# Fitting a nanobody to an Imm32 family immunity protein

The starting design is a 112-residue nanobody whose three binding loops (CDRs) rest against strands and loops of the target, an Imm32 family immunity protein from Micromonosporaceae. Every structure and outcome here comes from computation, not measurement.

Target sequence: MDELRHCRLSVDNGELQLAGPPSALRALSQYLRRPAETWNVAITNGSVSQEVSSGPLLVSLRGVTTLHFSGGRQFLDIVWDALDGVAEQAMTADDRSINRHQHIEYFPGDEYRSPDSVPLVIVADWPE

Starting nanobody: EVQLVESGGGLVQAGGSLRLSCVASGITIGGNLLAWYRQPPGNERDWVATIFRSLLTYADSVKGRFTVSRDNAKNTLYLQMNSLEPEDTATYYCWDFNSEIWGQGTLVTVSS

Co-folded model of the target and the binder:
């Protein structure tokens, strides 16, 4: 879909980022929430894939440019909620010059995220 | 300007080992997403391995035989290739995600 093509991957300051305008982030969240066993969707410079499983959220890279999410649906919700939340923060913000973001990363004692996850930052930004 | 220079290719017998190097300039290898690719004669370029921070991933065809590593002091990415097979014959390239720059490649020939 056209909205999803505005999402992109980048590495900034050593961090993997999934970025896009608020409408693109919401579109991606809506797509990933659909009932399906496996999803794969193209974005500007790679793809996002998702696999429903039974474990905690695992954020990984497949190949070079495929951002992959796996886990039970209740844990994948972490990603879906982050996409929606960052988009909402950006839509309600007074200052578009500040990009809204949310980190998805493991910390000790975390039962929701796999320690094998790649740290990810979800970023809402505005097109010029 | 980002520049990547591969070396270490050559002729090796099946079952042998080689270590490839990719020296980078214009970027710091630590903290960047880098990959090894290979192009067999007459074929498309295939992904081999990715390194990003502590994440190491490998194509199924090389898993268990190839290892990616880096030396930050030398700003160099390595590909250790063990148990080489004739099917591993290819020109090997390193690639930087952010700049999309390729190296010039280094030829590996595995004889039977």
């Amino acid at each position: 879909m056209d909205e999803l093509r505005h999402c992109r991957l980048s590495v900034d300051n050593g961090e993997l980022q999934l970025a896009g305008p608020p409408s693109a982030l919401r579109a991606l969240s809506q797509y990933l929430r659909r009932p399906a066993e496996t999803w794969n969707v193209a974005i500007t410079n790679g793809s996002v894939s998702q696999e429903v499983s039974s474990g905690p959220l695992l954020v990984s890279l497949r190949g070079v440019t495929t951002l992959h999410f796996s886990g039970g649906r209740q844990f994948l919700d972490i990603v879906w909620d982050a996409l929606d939340g960052v988009a909402e923060q950006a839509m309600t913000a007074d200052d578009r010059s500040i990009n809204r973001h949310q980190h998805i990363e493991y910390f000790p004692g975390d039962e929701y995220r796999s320690p094998d996850s790649v740290p990810l930052v979800i970023v809402a930004d505005w097109p010029e | 300007e980002v520049q990547l220079v591969e070396s270490g290719g050559g002729l090796v017998q099946a079952g042998g080992s080689l270590r490839l190097s990719c020296v980078a300039s214009g970027i710091t290898i630590g903290g960047n997403l880098l990959a090894w690719y290979r192009q067999p004669p007459g074929n498309e370029r295939d992904w081999v391995a990715t390194i990003f921070r502590s994440l190491l991933t490998y194509a199924d065809s090389v898993k268990g035989r190839f290892t990616v590593s880096r030396d930050n002091a030398k700003n160099t990415l390595y590909l250790q290739m063990n148990s080489l097979e004739p099917e591993d014959t290819a020109t090997y390239y390193c690639w930087d995600f952010n700049s999309e720059i390729w190296g010039q490649g280094t030829l590996v020939t595995v004889s039977s």

Numbering runs sequentially along each chain, without an antibody scheme. Target residues are marked as such; all others are the binder's.

Leu33 in CDR1 and Phe52 and Leu55 in CDR2 gather around target Leu61. Leu33, Phe52 and CDR3's Phe97 meet target Val11, while Ala35, Tyr37, Trp47 and Trp95 surround target Val64. Thr50, Arg53 and Asn98 hydrogen-bond to the target backbone at Gly63, Gly14 and Val11, respectively.

Each mutant is built from and compared with the working design, the best so far.

## CDR2 and its partners in CDR3

Do leucine in place of Thr50, threonine in place of Leu55 and valine in place of Asn98 help, hurt or make no difference?

Result: They hurt predicted binding greatly, and no reliable pose emerges. Leucine and valine side chains cannot hydrogen-bond as Thr50 and Asn98 can, and threonine offers target Leu61 and Val118 less nonpolar surface. Any of these could contribute.

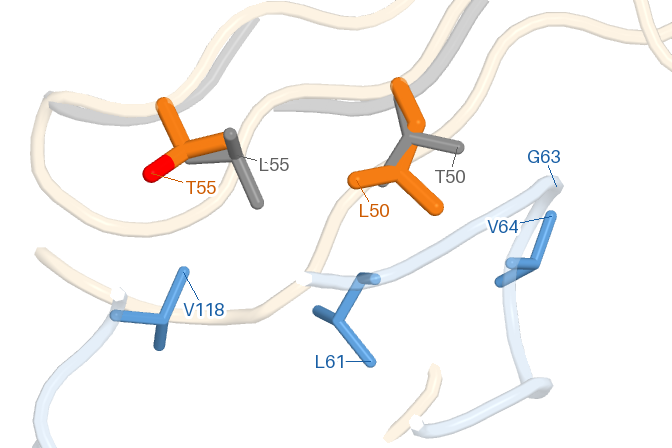
Thr55 and Leu50, laid onto the earlier pose near target Leu61, Gly63, Val64 and Val118, with old side chains gray, new ones orange and the target blue. These views use one predicted model apiece and draw its polar contacts as dashes; the text goes by what most predictions agree on, which may be fewer bonds.

Do tyrosine in place of Phe52 and leucine in place of Phe97 improve binding?

Result: No, predicted binding stays about the same, and neither is kept. Tyr52 adds hydrogen bonds to the backbone of target Gly14 and Leu16, while Leu97 retains target Leu9 and Ser10 but loses Val11 and Thr65. Gains and losses may cancel.

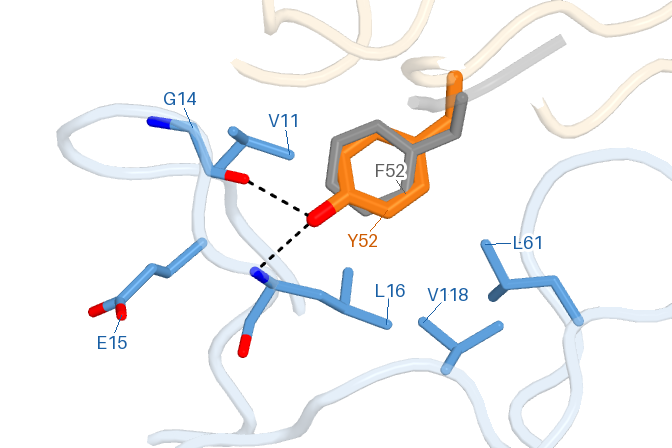
Tyrosine in place of Phe52, near target Val11, Gly14, Leu16 and Leu61.

Is it true that glutamine in place of both Phe52 and Arg53 would impair recognition?

Result: True, predicted recognition falls sharply, and the placement becomes uncertain. The Phe52 ring covers target Val11, Leu16, Leu61 and Val118, a greasy patch that probably suits glutamine poorly, though losing Arg53 may also matter.

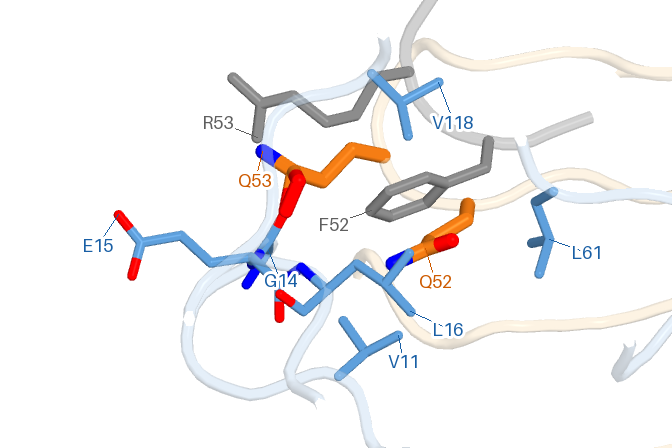
Gln52 and Gln53, near target Val11, Gly14, Leu16 and Leu61.

## CDR1 and the surface around target Val11

How would you rate lysine in place of Gly31?

Result: Neutral in the prediction, so it is not adopted here. Glycine only grazes target Val11 and Gly14, whereas lysine hydrogen-bonds to target Asn13. One extra bond at the rim seems insufficient.

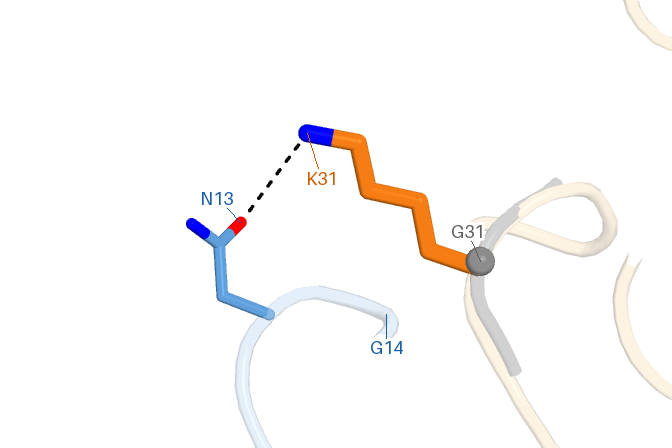
Lysine in place of Gly31, beside target Asn13 and Gly14.

Is binding better with isoleucine in place of both Leu33 and Phe97, plus serine in place of Thr57?

Result: No, predicted binding is worse, with no dependable pose. Thr57 makes little contact, but Leu33 and Phe97 both lean on target Val11. Isoleucine branches close to the backbone and may fit there less well.

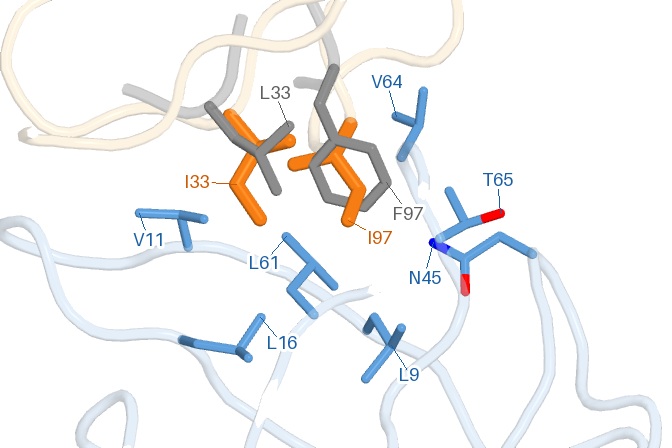
Ile97 and Ile33, near target Leu9, Val11, Leu61 and Thr65.

Would phenylalanine in place of Leu33 impair recognition?

Result: Yes, predicted recognition suffers badly, and the complex is no longer well defined. Leucine fits against target Val11 and Leu61. A ring is also nonpolar, so its bulk or shape is the likely problem.

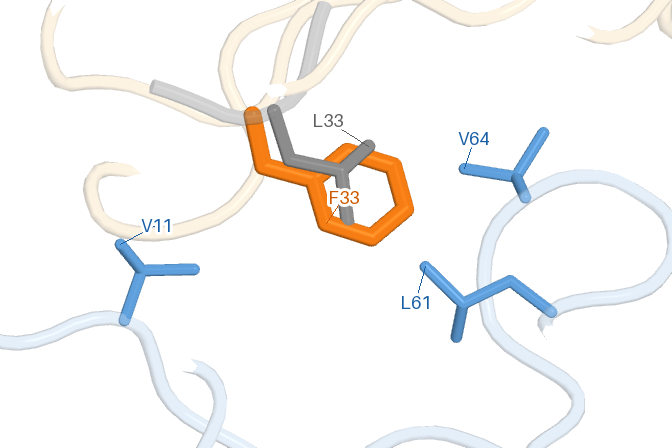
Phenylalanine in place of Leu33, near target Val11, Leu61 and Val64.

Do asparagine in place of Phe52 and glutamate in place of Leu55 help or hurt?

Result: They hurt predicted binding severely, leaving the pose unresolved. Both original side chains cover target Leu61 and Val118. Putting an amide and a charge there together probably sacrifices too much hydrophobic contact.

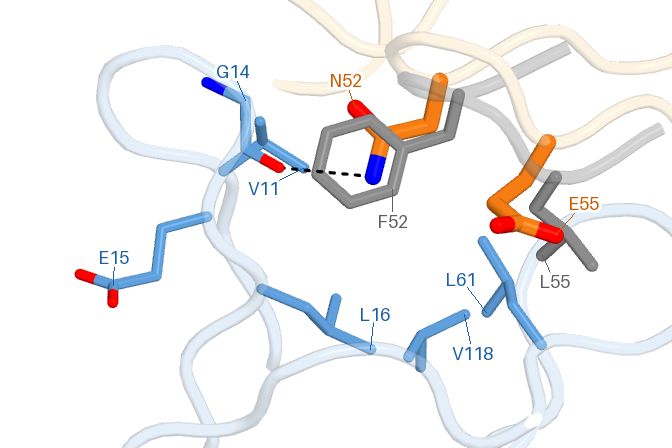
Asn52 and Glu55, near target Val11, Leu16, Leu61 and Val118.

Do arginine in place of Gly31, phenylalanine in place of Leu33 and glycine in place of Thr50 strengthen binding?

Result: No, predicted binding is far weaker, without a trustworthy pose. Phe33 is damaging by itself, so this says little about Arg31 or about removing the Thr50 hydroxyl from beside target Gly63.

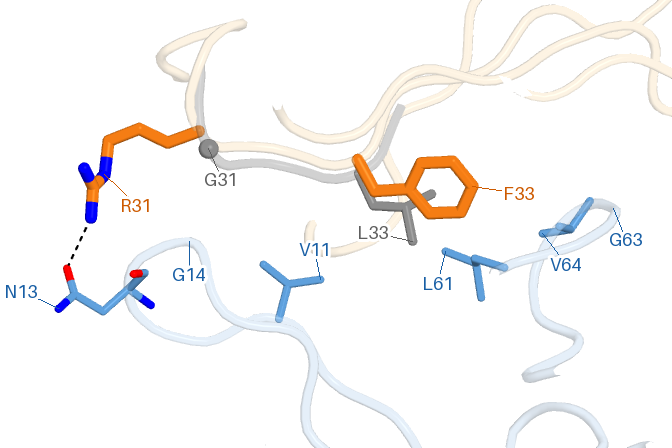
Phe33 and Arg31, near target Val11, Asn13, Gly14 and Leu61.

## CDR3 and the rim

Is it true that lysine in place of Gly31, with glutamine in place of Asn98, would impair recognition?

Result: Not true; predicted recognition improves, and both enter the working design. Lys31 again bonds to target Asn13, while Gln98 only brushes target Val11, losing the asparagine's hydrogen bond. Arg53 gains target Pro119, and Phe52 loses target Val118. Since lysine alone is neutral, glutamine seems to contribute, perhaps only in combination, but the contacts do not show how.

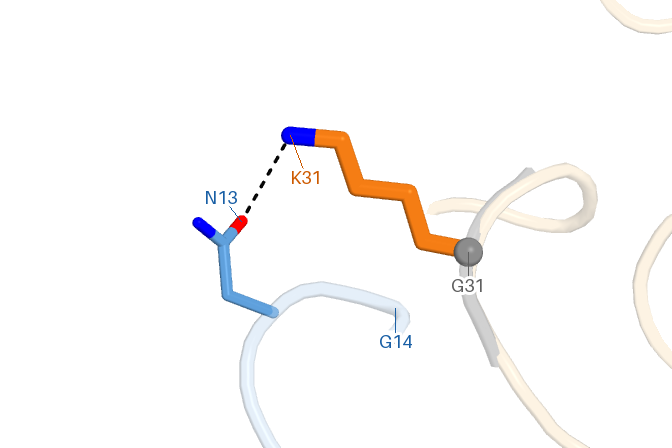
Lysine in place of Gly31, with target Asn13 and Gly14.

How would you rate arginine in place of Phe97?

Result: It hurts predicted binding greatly, and no clear pose remains. The ring lies across target Leu9, Ser10, Val11, Asn45 and Thr65. A flexible, charged side chain is probably a poor cover for this uncharged surface.

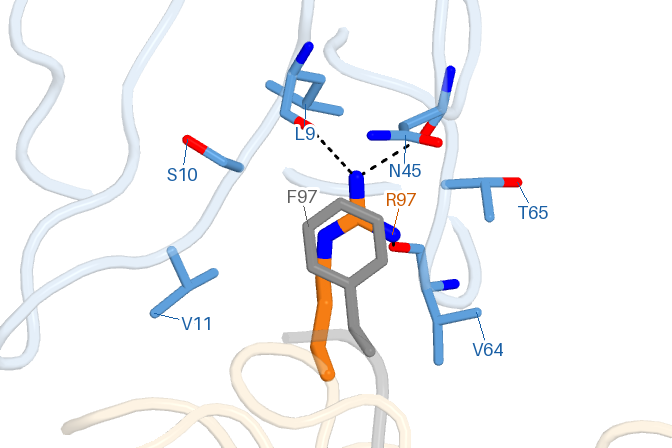
Arginine in place of Phe97, near target Leu9, Ser10, Val11 and Thr65.

Do phenylalanine in place of Gln98 and leucine in place of Glu100 improve binding?

Result: No, predicted binding drops steeply, and the placement is unreliable. Gln98 and Glu100 only skim target Val11 and Asn45, respectively, so their contacts do not explain the loss. These edge positions may prefer polar residues.

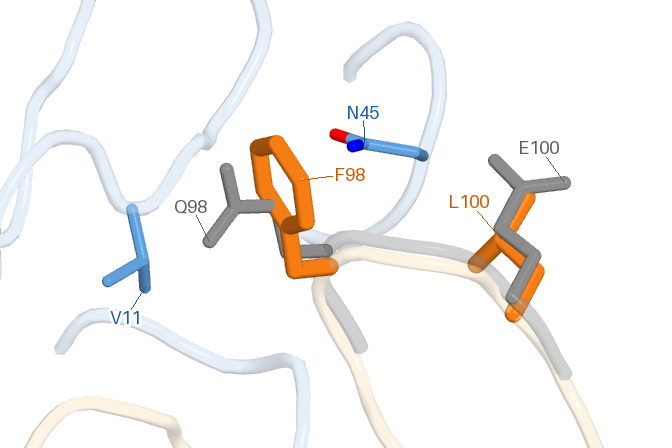
Phe98 and Leu100, near target Val11 and Asn45.

## CDR2 along target Leu61 to Gly63

Would asparagine in place of Leu55 impair recognition?

Result: No, predicted recognition improves, and Asn55 joins the working design. It gives up leucine's contact with target Val118 but still touches target Leu61 and now hydrogen-bonds to its backbone. A short amide appears well suited to this strand. Lys31 also gains a backbone-to-backbone bond with target Gly14, while Ala35 and Tyr37 lose target Val64.

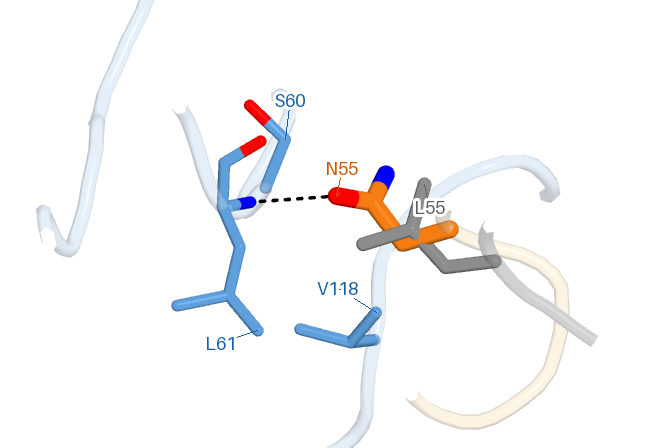
Asparagine in place of Leu55, beside target Ser60, Leu61 and Val118.

Do glutamine in place of Thr50 and lysine in place of both Arg53 and Glu100 help or hurt?

Result: They hurt predicted binding greatly. Gln50 bonds to the backbone of target Gly63, which Thr50 only grazes at this stage, and Lys100 remains peripheral. Lys53 keeps the bond to target Gly14 but loses Pro119. Lys31 loses both hydrogen bonds and Leu33 leaves target Val11, suggesting that CDR1 is unsettled.

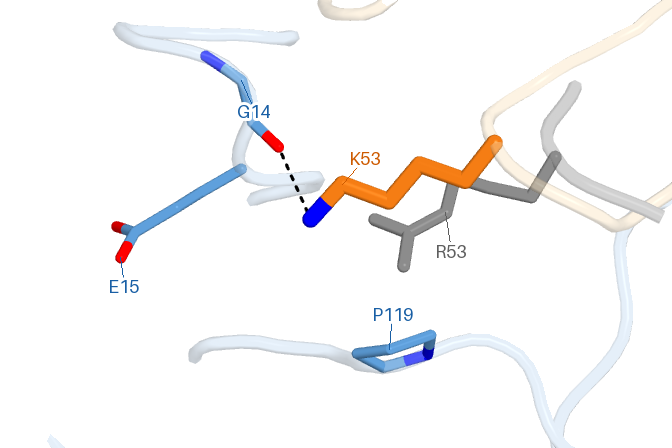
Lysine in place of Arg53, near target Gly14, Glu15 and Pro119.

Is binding better with leucine in place of Ile29, serine in place of Asn32 and aspartate in place of Thr57?

Result: Yes, predicted binding goes up, and all three are carried forward. Neither Leu29 nor Ser32 touches the target consistently. Asp57 keeps threonine's bond to the backbone of target Gly63 but loses its contact with target Arg62, and Phe97 loses target Asn45. The contacts leave the gain unexplained; loop shape or attraction toward that arginine might contribute.

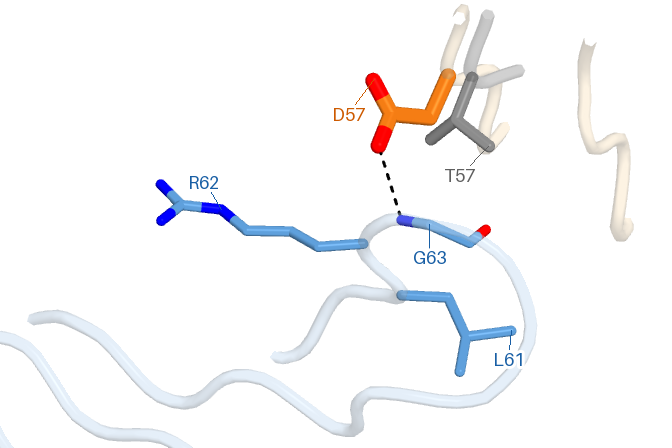
Aspartate in place of Thr57, beside target Leu61, Arg62 and Gly63.

Is it true that tyrosine in place of Phe52 and leucine in place of Asn55 would impair recognition?

Result: True, predicted recognition is far poorer. Tyr52 again bonds to the backbone of target Gly14 and Leu16, but Leu55 forfeits the bond to target Leu61, and Lys31 loses its bonds to target Asn13 and Gly14. Undoing the favorable asparagine plausibly explains part of the drop.

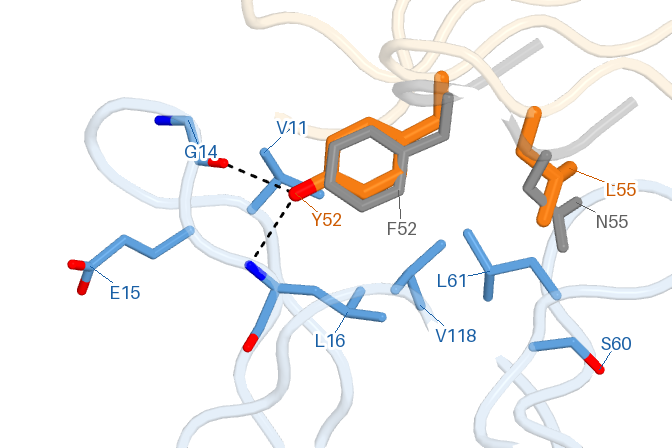
Tyr52 and Leu55, near target Gly14, Leu16, Leu61 and Val118.

## The strand faces and adjoining loops

How would you rate isoleucine in place of Phe97?

Result: It hurts predicted binding greatly. Isoleucine reaches only target Val11, leaving target Leu9, Ser10 and Thr65 uncovered. Gln98 loses a bond it has by now formed to the target Val11 backbone, and Lys31 loses its bond to target Gly14. Being nonpolar is apparently not enough here.

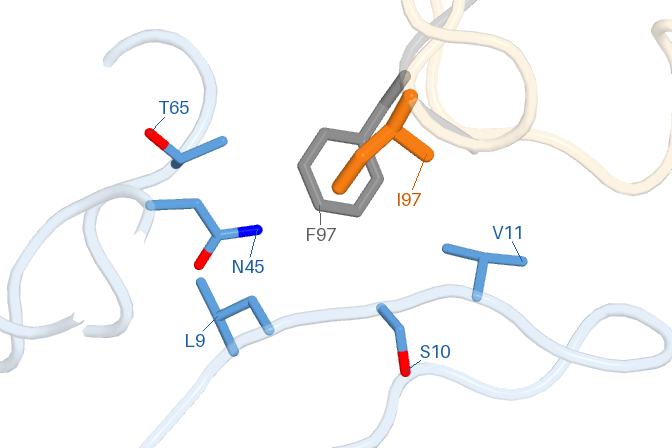
Isoleucine in place of Phe97, near target Leu9, Ser10, Val11 and Thr65.

Do serine in place of Leu33, aspartate in place of Thr50 and valine in place of Ser54 improve binding?

Result: No, predicted binding is much worse, with no convincing pose. Ser54 hardly meets target Asp116. Likelier causes are serine's poor coverage of target Val11 and Leu61, or a charge replacing the Thr50 hydroxyl beside target Gly63.

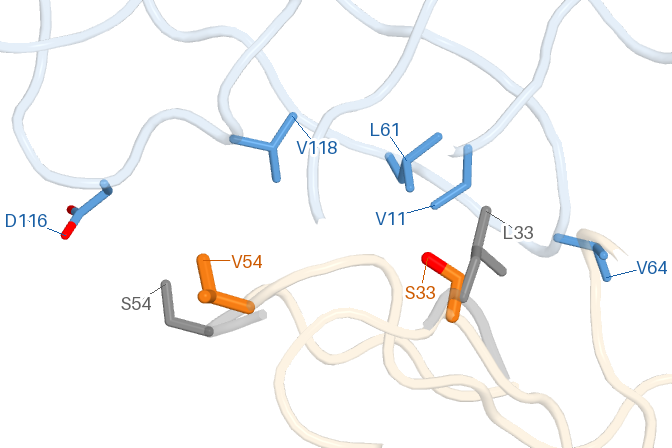
Val54 and Ser33, laid onto the earlier pose near target Val11, Leu61 and Asp116.

Would tyrosine in place of Arg53 and leucine in place of Asn55 impair recognition?

Result: Yes, predicted recognition falls sharply. Tyr53 keeps the bond to target Gly14 but loses Pro119. Leu55 touches target Ser60 and Leu61 without asparagine's hydrogen bond, and Lys31 again loses its bond to target Gly14. This fits a preference for Asn55, though tyrosine may share responsibility.

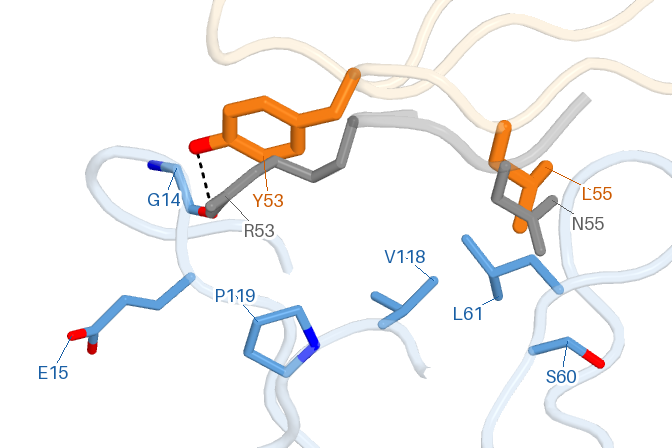
Leu55 and Tyr53, near target Gly14, Ser60, Leu61 and Pro119.

Do asparagine in place of Leu33 and tyrosine in place of Phe97 help or hurt?

Result: They hurt predicted binding greatly. Asn33 bonds to the backbone of target Val64, and Tyr97 to that of target Leu9 and Asn45. However, leucine's contact with target Val11 and Leu61 disappears, and the new bonds may not repay that loss or the cost of burying polar groups.

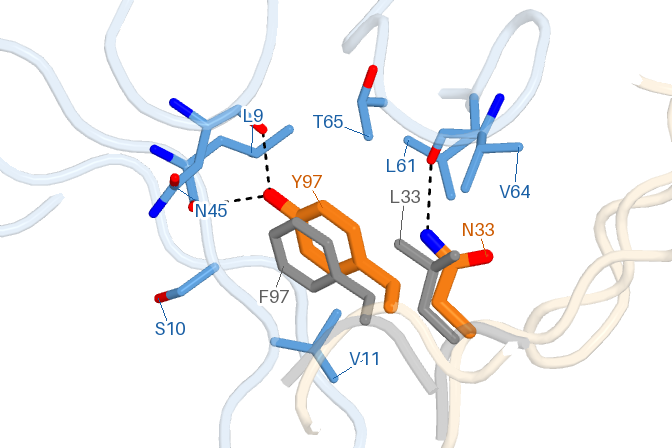
Tyr97 and Asn33, near target Leu9, Val11, Asn45 and Val64.

## What this target wants

The best design carries Leu29, Lys31, Ser32, Asn55, Asp57 and Gln98. Its modelled interface is confident, and it is predicted to bind far better than the start.

Final nanobody: EVQLVESGGGLVQAGGSLRLSCVASGITLGKSLLAWYRQPPGNERDWVATIFRSNLDYADSVKGRFTVSRDNAKNTLYLQMNSLEPEDTATYYCWDFQSEIWGQGTLVTVSS

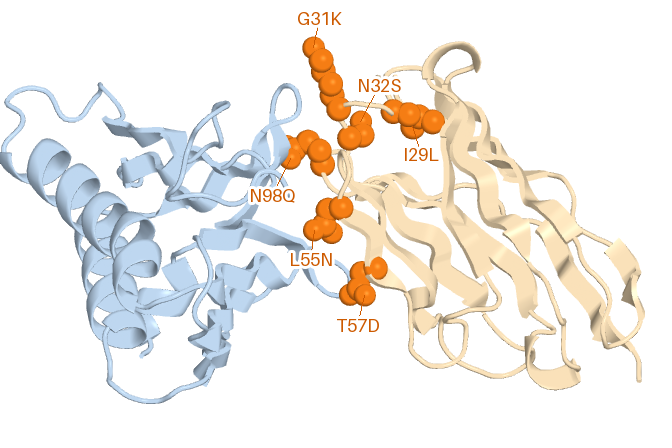
The final complex, with the target pale blue, the binder pale orange and side chains differing from the start as orange spheres.

The predictions favor a nonpolar center, with Leu33 and Phe52 over target Val11 and Leu61, and Phe97 across target Leu9 to Val11 and Thr65. Tyr37, Trp47 and Trp95 meet target Val64, though none is tested.

Around that center, they favor polar residues that bond to the target backbone: Asn55 to Leu61, Thr50 and Asp57 to Gly63, Arg53 and Lys31 to Gly14, and Gln98 to Val11. Lys31 also reaches target Asn13. Only Asn55 shows a predicted benefit by itself; the other substitutions arrive in groups.

The predictions argue against phenylalanine at binder position 33 and arginine or isoleucine at 97. With less certainty, they discourage small polar residues at 33, amides at 52, and trading central hydrophobic contact for extra hydrogen bonds.